Engineer: The site's standout residue is a phenylalanine on a helix, with lysines nearby. It belongs to a cysteine peptidase family C39 domain-containing protein from Traorella.

Target: MNCGIEVLKRLNELIDTDLTKVICRCEKKLGEKGLCMSDLFEELNLVLPCQAVSSLHLIKKTPYIAFIGFDHHGHYVLVEDVQKKVRVYDPAKGFLKMTKFHFYMIWSKKAIVFML

Starting antibody Fv: VH: QVQLQESGPGLVKPSETLSLTCTVSGGSVSDGDYSWGWIRQPPGKGLEWIGSIDDNLITNYNPSLKSRVTISVDTSKNQFSLKMNSMTAADTAVYYCARQDDDKGGDDPNSDNFLADYWGQGTLVTVSS VL: QSALTQPPSVSGAPGQRVAISCTGSSANIGAGSDVHWYQQLPRTAPKLLIYGNSNRPSGVPDRFSGSQSGTSASLVITGLQPEDEADYFCQSFDTINVRLVFGTGTKVTVL

The predicted pose of the binder on its target:
Amino acid sequence: MNCGIEVLKRLNELIDTDLTKVICRCEKKLGEKGLCMSDLFEELNLVLPCQAVSSLHLIKKTPYIAFIGFDHHGHYVLVEDVQKKVRVYDPAKGFLKMTKFHFYMIWSKKAIVFML
Amino acid sequence: QVQLQESGPGLVKPSETLSLTCTVSGGSVSDGDYSWGWIRQPPGKGLEWIGSIDDNLITNYNPSLKSRVTISVDTSKNQFSLKMNSMTAADTAVYYCARQDDDKGGDDPNSDNFLADYWGQGTLVTVSS
Amino acid sequence: QSALTQPPSVSGAPGQRVAISCTGSSANIGAGSDVHWYQQLPRTAPKLLIYGNSNRPSGVPDRFSGSQSGTSASLVITGLQPEDEADYFCQSFDTINVRLVFGTGTKVTVL
Repeated sequence: MNCGIEVLKRLNELIDTDLTKVICRCEKKLGEKGLCMSDLFEELNLVLPCQAVSSLHLIKKTPYIAFIGFDHHGHYVLVEDVQKKVRVYDPAKGFLKMTKFHFYMIWSKKAIVFML
Repeated sequence: QVQLQESGPGLVKPSETLSLTCTVSGGSVSDGDYSWGWIRQPPGKGLEWIGSIDDNLITNYNPSLKSRVTISVDTSKNQFSLKMNSMTAADTAVYYCARQDDDKGGDDPNSDNFLADYWGQGTLVTVSS
Repeated sequence: QSALTQPPSVSGAPGQRVAISCTGSSANIGAGSDVHWYQQLPRTAPKLLIYGNSNRPSGVPDRFSGSQSGTSASLVITGLQPEDEADYFCQSFDTINVRLVFGTGTKVTVL
């Protein structure tokens, strides 16, 4: 399982833009450490205008892709909704709901947001 | 209205462990809308955030204190607690428990409005031989 | 672990206007974290006075107002009253260390 690919598949279910070709191209770019963020961003940006951001204050809309974790590997999740709690699709753990404080603790300060 | 009340010893010997408990009434420590925190104030000085615990039992501690601090919840008594090891005279302070809200009045759903909206009355802890 | 910087004291006569500054950094106020204000009356716990830069909780008089710009914030008290004599603390969120950070405190004296 590749978390970047699974996040793209889930995003494809939630938005009007068809990401099937993006998913195929990202699958061809998988390395031993999975999908690097620059490849993910570049392939997405070809069909869906997006920005890389490093602050939650810059994120105005859901869904968005976030990079979480503190070990050697990146872990992509899809933040699907934010109300009082942050609702997250994590390909490894499923659907999660956590406090904003908790999300801020695990978030690596890397996210891809969309101009939808 | 939520009310918070600190309890515990007022005197702790150097090198010993402080143990404080906060009893919550008019609300629940399991309320997913809030976190539960500890803040201290040395006599005549400012406020220092110690740490907090959320409804999923996830803790966050001030890095300057992290090695000595444990915060926990007892849902059956509607309480949360502070333990702080290796107390010194520099730890003499009024200790407050507080309810923390990370979404009070922000302009959008992704704001990080972390604040303490209800405080206990405080308890003085003196570290003395 | 820098505190937010406030003047140690300000004073005014009853009815006057006083302002309290709160200066942070790019890690907190400058990163877009909101500023909150607490009033601490003598020998009491702090009480939330202003939240989200400028909002008043129920029961706080409209003579208290807050604002934020850049890396700084300000609390203004108009129509100063004897009961406003207290310590005032600003507070924000440190986005780098993921913690609440308080200001150094300002004593307001009513002359």

Analyst: The structures and binding effects are predictions and may be mistaken. Numbering is sequential along the heavy chain (HC), light chain (LC) and target.

Engineer: HC Asn60 rests against target Phe101 and Met105, while HC Asp102 hydrogen-bonds to the backbone of target Lys100 and Phe101. What do HC N60Q and D102E do?

Analyst: They are predicted to improve binding, and this design becomes the parent sequence. Both longer side chains keep those contacts, and HC Glu102 also reaches target Thr99. Extra reach may help, though neither mutation is isolated.

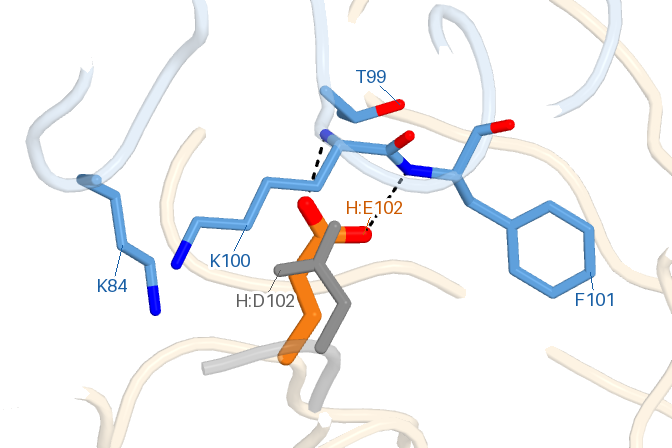
HC D102E near target Thr99, Lys100 and Phe101, with the old side chain gray, the new orange and target residues blue. Only one of the repeated predictions is pictured each time, with dashes for its possible hydrogen bonds; only those that persist from model to model count as bonds in the text.

Engineer: HC Asp55 forms a salt bridge with target Lys85, and HC Asp103 touches target Lys84. What about HC D55F and D103Q?

Analyst: Predicted affinity rises, and both carry forward. HC Phe55 lies across target Lys85, Lys97, Met98 and Thr99, while HC Gln103 only grazes the target. Lysines have long hydrocarbon stems, so broader packing may outweigh the lost salt bridges, including HC Asp101's to target Lys84.

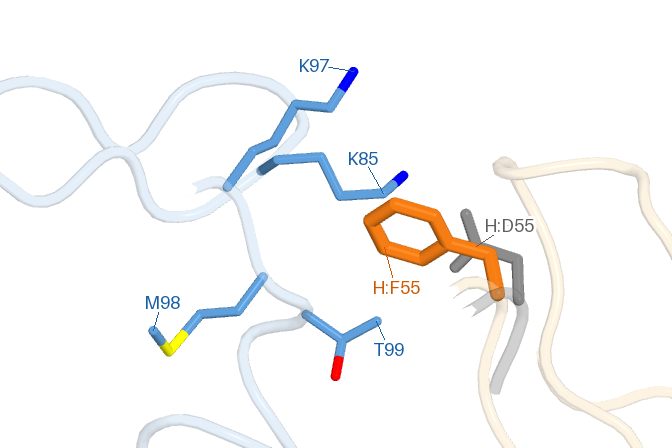
HC D55F beside target Lys85, Lys97, Met98 and Thr99.

Engineer: HC Asp54 hydrogen-bonds to target Thr99, and HC Ile58 contacts target His102. How do HC D54L and I58S fare?

Analyst: They are predicted to impair binding severely, leaving no reliable pose. Leucine's side chain cannot hydrogen-bond and serine offers less packing surface; either could matter.

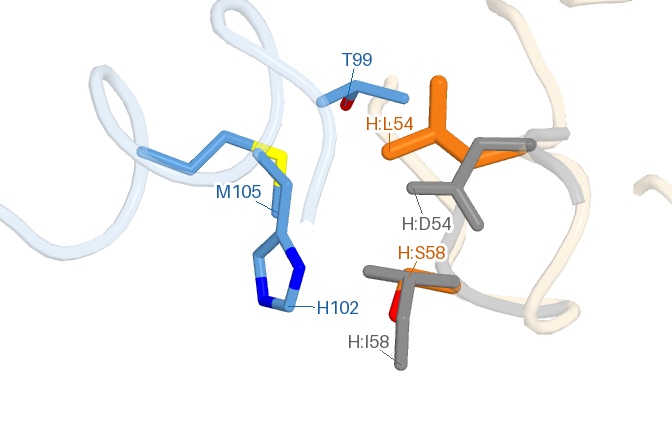
HC D54L and I58S overlaid on the parent pose near target Thr99 and His102.

Engineer: HC Glu102 grips the target backbone, and LC Val98 touches target Phe101, Tyr104 and Met105. And with HC E102K and LC V98F?

Analyst: Predicted affinity falls sharply, with no trustworthy placement. Lysine cannot accept hydrogen bonds through its side chain and brings positive charge near target Lys100, while phenylalanine may crowd the helix.

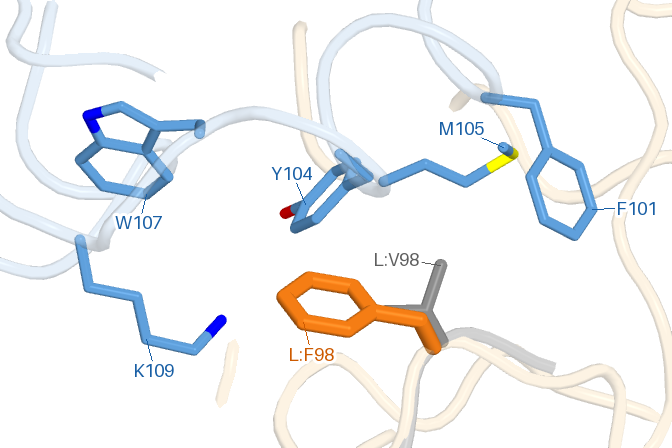
LC V98F overlaid on the parent pose near target Phe101, Tyr104 and Met105.

Engineer: HC Asp33 brushes target Lys85, and HC Phe114 nestles against target Lys100, Phe101 and Tyr104. What follows from HC D33P and F114Y?

Analyst: The pair is predicted to destabilize the complex greatly, and no dependable pose emerges. Proline might distort CDR-H1, or the added hydroxyl might fit poorly.

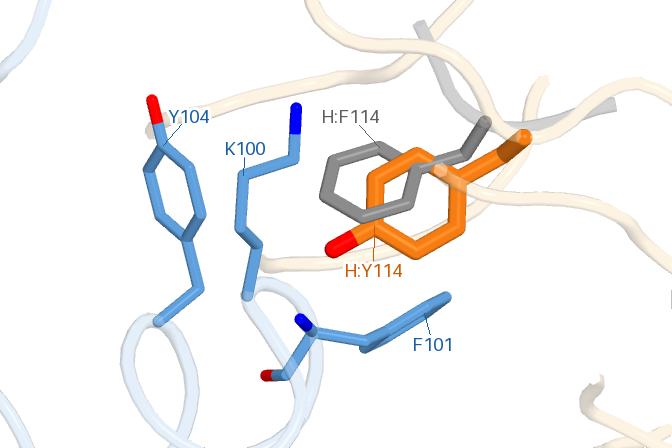
HC F114Y overlaid on the parent pose near target Lys100, Phe101 and Tyr104.

Engineer: HC Asp108 pairs with target Lys60, and HC Asp112 hydrogen-bonds to target Tyr104. What about HC D108N and D112E?

Analyst: This design is predicted to diminish binding. Neutral HC Asn108 loses the salt bridge, a plausible cost. HC Glu112 touches target Tyr104 without the hydrogen bond, and HC Phe114 loses contact with that ring.

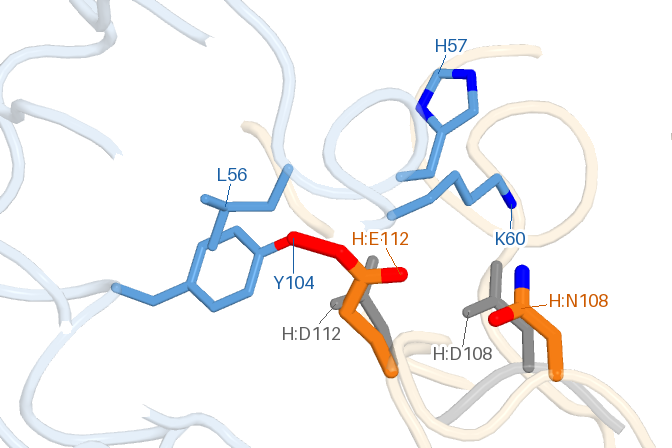
HC D108N and D112E near target Lys60 and Tyr104.

Engineer: HC Asp54 bonds to target Thr99, while HC Asn110 skims target Leu56, Ile59, Lys60 and Val82. How do HC D54I and N110D compare?

Analyst: Predicted affinity falls steeply, and the pose is uncertain. Losing the Thr99 bond is again a suspect, although new charge beside a largely hydrophobic patch could contribute.

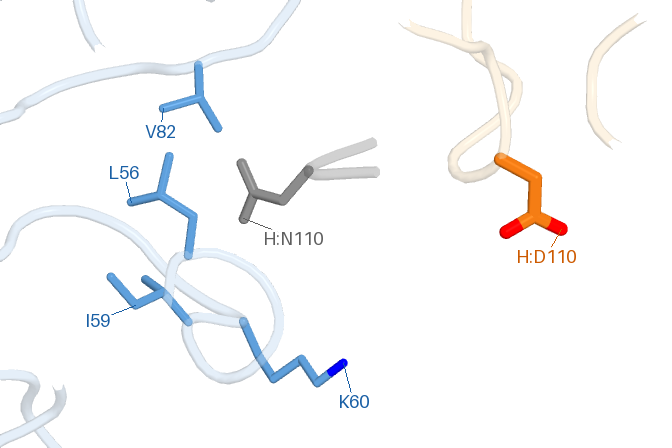
HC N110D overlaid on the parent pose near target Leu56, Ile59, Lys60 and Val82.

Engineer: HC Asn56 hydrogen-bonds to target Lys97's backbone, and HC Phe114 sits against the helix. What happens with HC N56R and F114V?

Analyst: They are predicted to impair binding heavily, with no credible pose. Arginine may be repelled by nearby lysines, and valine may leave a gap.

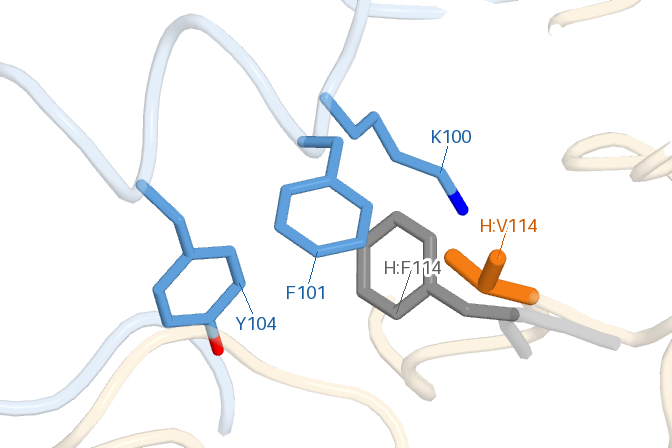
HC F114V overlaid on the parent pose near target Lys100, Phe101 and Tyr104.

Engineer: What about HC D54N alone, at the contact with target Thr99?

Analyst: It is predicted to destabilize the complex severely, again without a reliable pose. Asparagine has similar size and can hydrogen-bond, so the carboxylate itself seems necessary, perhaps as a stronger acceptor. That also fits the leucine and isoleucine designs.

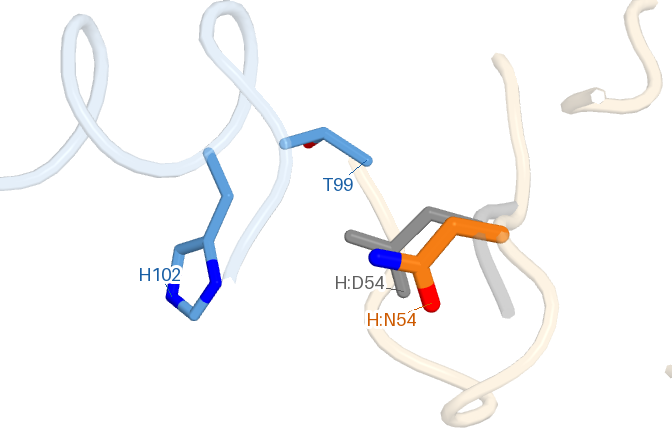
HC D54N overlaid on the parent pose near target Thr99 and His102.

Engineer: HC Gln103 grazes target Lys84 and Lys85, and HC Phe114 meets target Lys100, Phe101 and Tyr104. How does HC Q103L with F114Y do?

Analyst: Predicted affinity falls. HC Leu103's backbone bonds to target Lys100, and HC Tyr114 bonds to target Phe101's backbone but leaves Tyr104. New contacts appear elsewhere too, yet may not replace that aromatic packing.

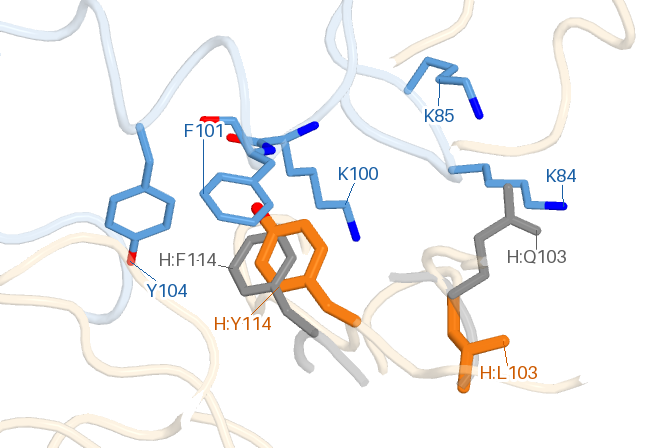
HC Q103L and F114Y near target Lys84, Lys100, Phe101 and Tyr104.

Engineer: HC Asn113 hydrogen-bonds to target Lys100. What does HC N113Y do?

Analyst: It is predicted to boost binding and joins the parent sequence. The tyrosine has no lasting target contact. However, HC Asp112 trades target Tyr104 for salt bridges with Lys60 and Lys100, and HC Asn110's backbone bonds to target Lys60. The benefit is probably indirect, through CDR-H3's shape.

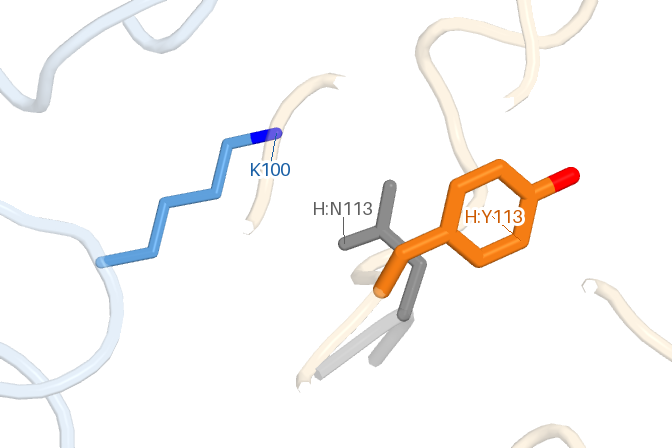
HC N113Y near target Lys100.

Engineer: HC Gln103 now bonds to target Lys84's backbone, and HC Phe114 keeps its helix contacts. What about HC Q103D and F114E?

Analyst: They are predicted to diminish binding greatly. HC Asp103 loses that bond, HC Glu114 touches only target Phe101, and HC Asp54's bond to target Thr99 disappears. A carboxylate probably suits this aromatic surface poorly.

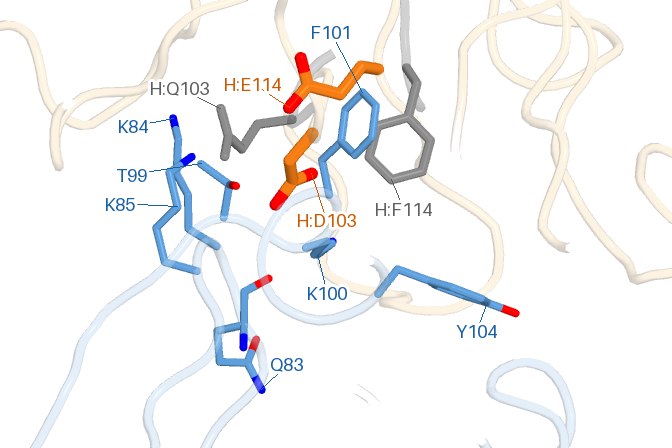
HC Q103D and F114E near target Lys84, Lys100, Phe101 and Tyr104.

Engineer: LC Ser33 lightly touches target His57. What comes of LC S33A?

Analyst: Predicted affinity is essentially unchanged, and the parent sequence stays. Alanine makes no steady contact, suggesting the hydroxyl contributes little.

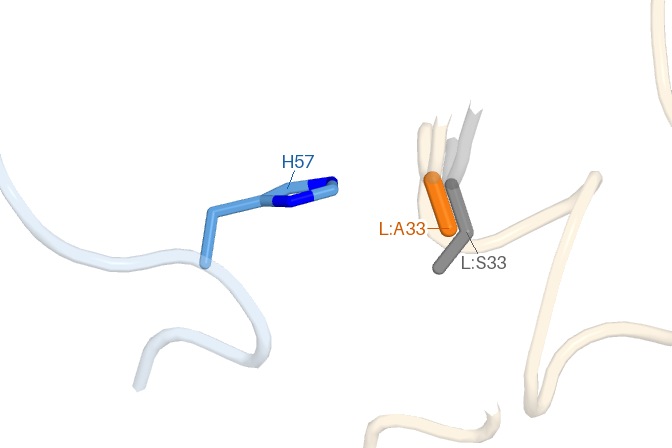
LC S33A near target His57.

Engineer: HC Phe55 spans target Lys85 and Lys97 through Thr99, while HC Phe114 lies along the helix. And HC F55M with F114I?

Analyst: Predicted affinity falls a long way. HC Met55 only brushes the two lysines, HC Ile114 retains just target Phe101, and HC Asp112's salt bridges vanish. Hydrophobicity alone seems insufficient; at least one position probably needs a broad ring.

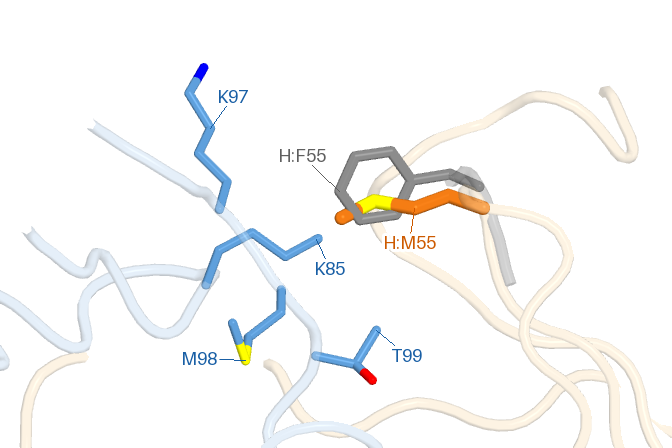
HC F55M beside target Lys85, Lys97, Met98 and Thr99.

Engineer: HC Asp112 bridges target Lys60 and Lys100, and LC Ser26 grazes target Leu56. What do HC D112E and LC S26F change?

Analyst: Predicted binding holds about level, and neither is kept. HC Glu112 swaps its salt bridges for packing and a hydrogen bond with target Tyr104, apparently an even trade. LC Phe26 remains peripheral.

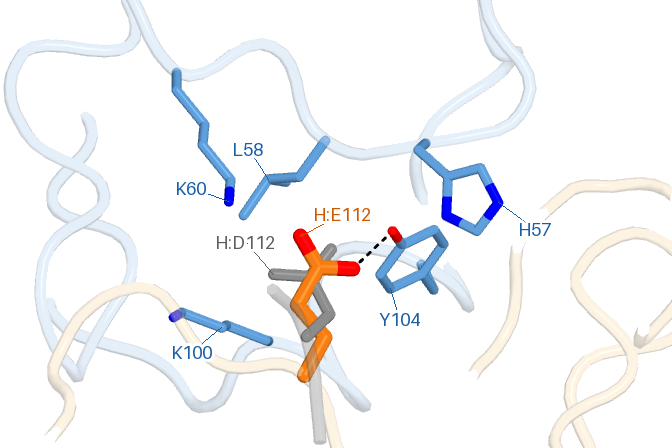
HC D112E near target Lys60, Lys100 and Tyr104.

Engineer: HC Glu102 touches target Thr99 and bonds to Lys100's backbone; LC Ser33 skims target His57. What about HC E102D and LC S33N?

Analyst: They are predicted to impair binding substantially. HC Asp102 retains only target Thr99, and LC Asn33 has no stable contact. Since alanine is tolerated at LC position 33, the shorter acid is the likelier cause, though asparagine is not cleared.

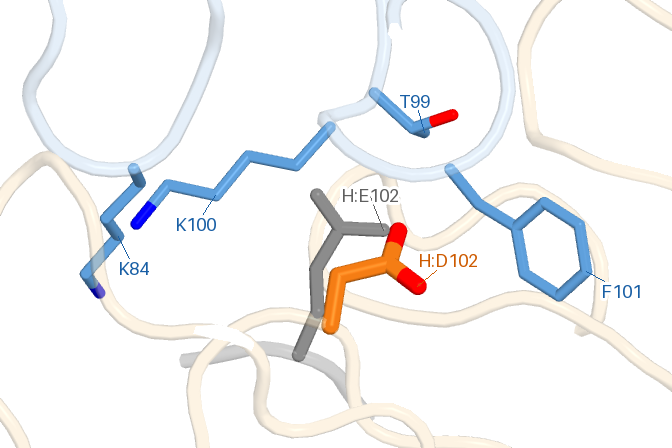
HC E102D near target Thr99, Lys100 and Phe101.

Engineer: LC Phe93 leans on target Phe101 and Tyr104, with LC Ser33 near target His57. How do LC S33E and F93Y fare?

Analyst: They are predicted to destabilize the complex markedly, leaving no convincing pose. A hydroxyl may disturb the aromatic cluster, or glutamate may fit badly; the contacts cannot separate these explanations.

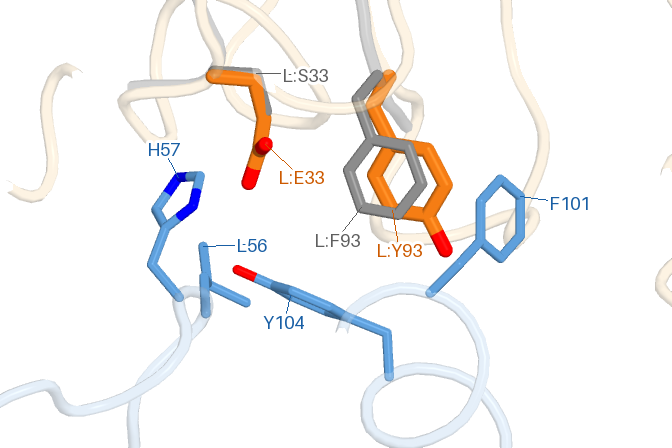
LC S33E and F93Y overlaid on the parent pose near target His57, Phe101 and Tyr104.

Engineer: Which design is best overall?

Analyst: The one carrying HC D55F, N60Q, D102E, D103Q and N113Y. It is predicted to improve binding greatly over the start, with a confidently modelled interface.

Final sequence: VH: QVQLQESGPGLVKPSETLSLTCTVSGGSVSDGDYSWGWIRQPPGKGLEWIGSIDFNLITQYNPSLKSRVTISVDTSKNQFSLKMNSMTAADTAVYYCARQDEQKGGDDPNSDYFLADYWGQGTLVTVSS VL: QSALTQPPSVSGAPGQRVAISCTGSSANIGAGSDVHWYQQLPRTAPKLLIYGNSNRPSGVPDRFSGSQSGTSASLVITGLQPEDEADYFCQSFDTINVRLVFGTGTKVTVL

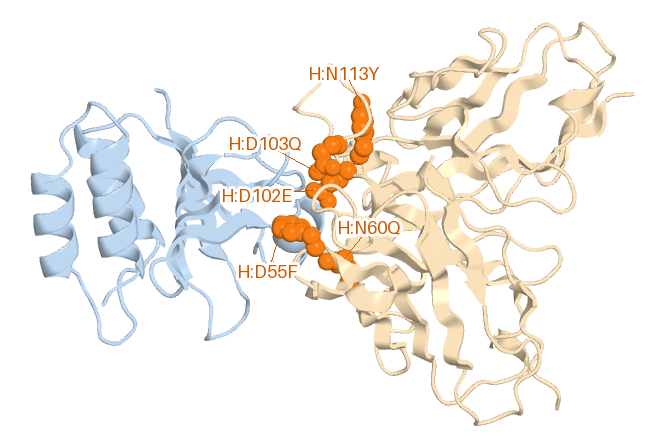
The final complex, with target pale blue, binder pale orange and mutated side chains as orange spheres.

Engineer: What does this target want from a binder?

Analyst: The predictions favor enclosing target Phe101 with HC Trp49, Gln60 and Phe114 plus LC Phe93 and Val98, with the latter three also covering target Tyr104. They favor aspartate at HC 54 for target Thr99, a ring at HC 55 across the neighboring strand, and glutamate at HC 102 reaching the helix backbone. Tyrosine at HC 113 seems to help indirectly, while HC 112 appears to accept either acid.

Avoid removing HC Asp54's charge, and be wary of replacing HC Phe114 or adding positive charge near the target's lysines, although those warnings come from paired mutations. Even this lysine-rich site does not favor acids everywhere: their placement seems to matter more than their number.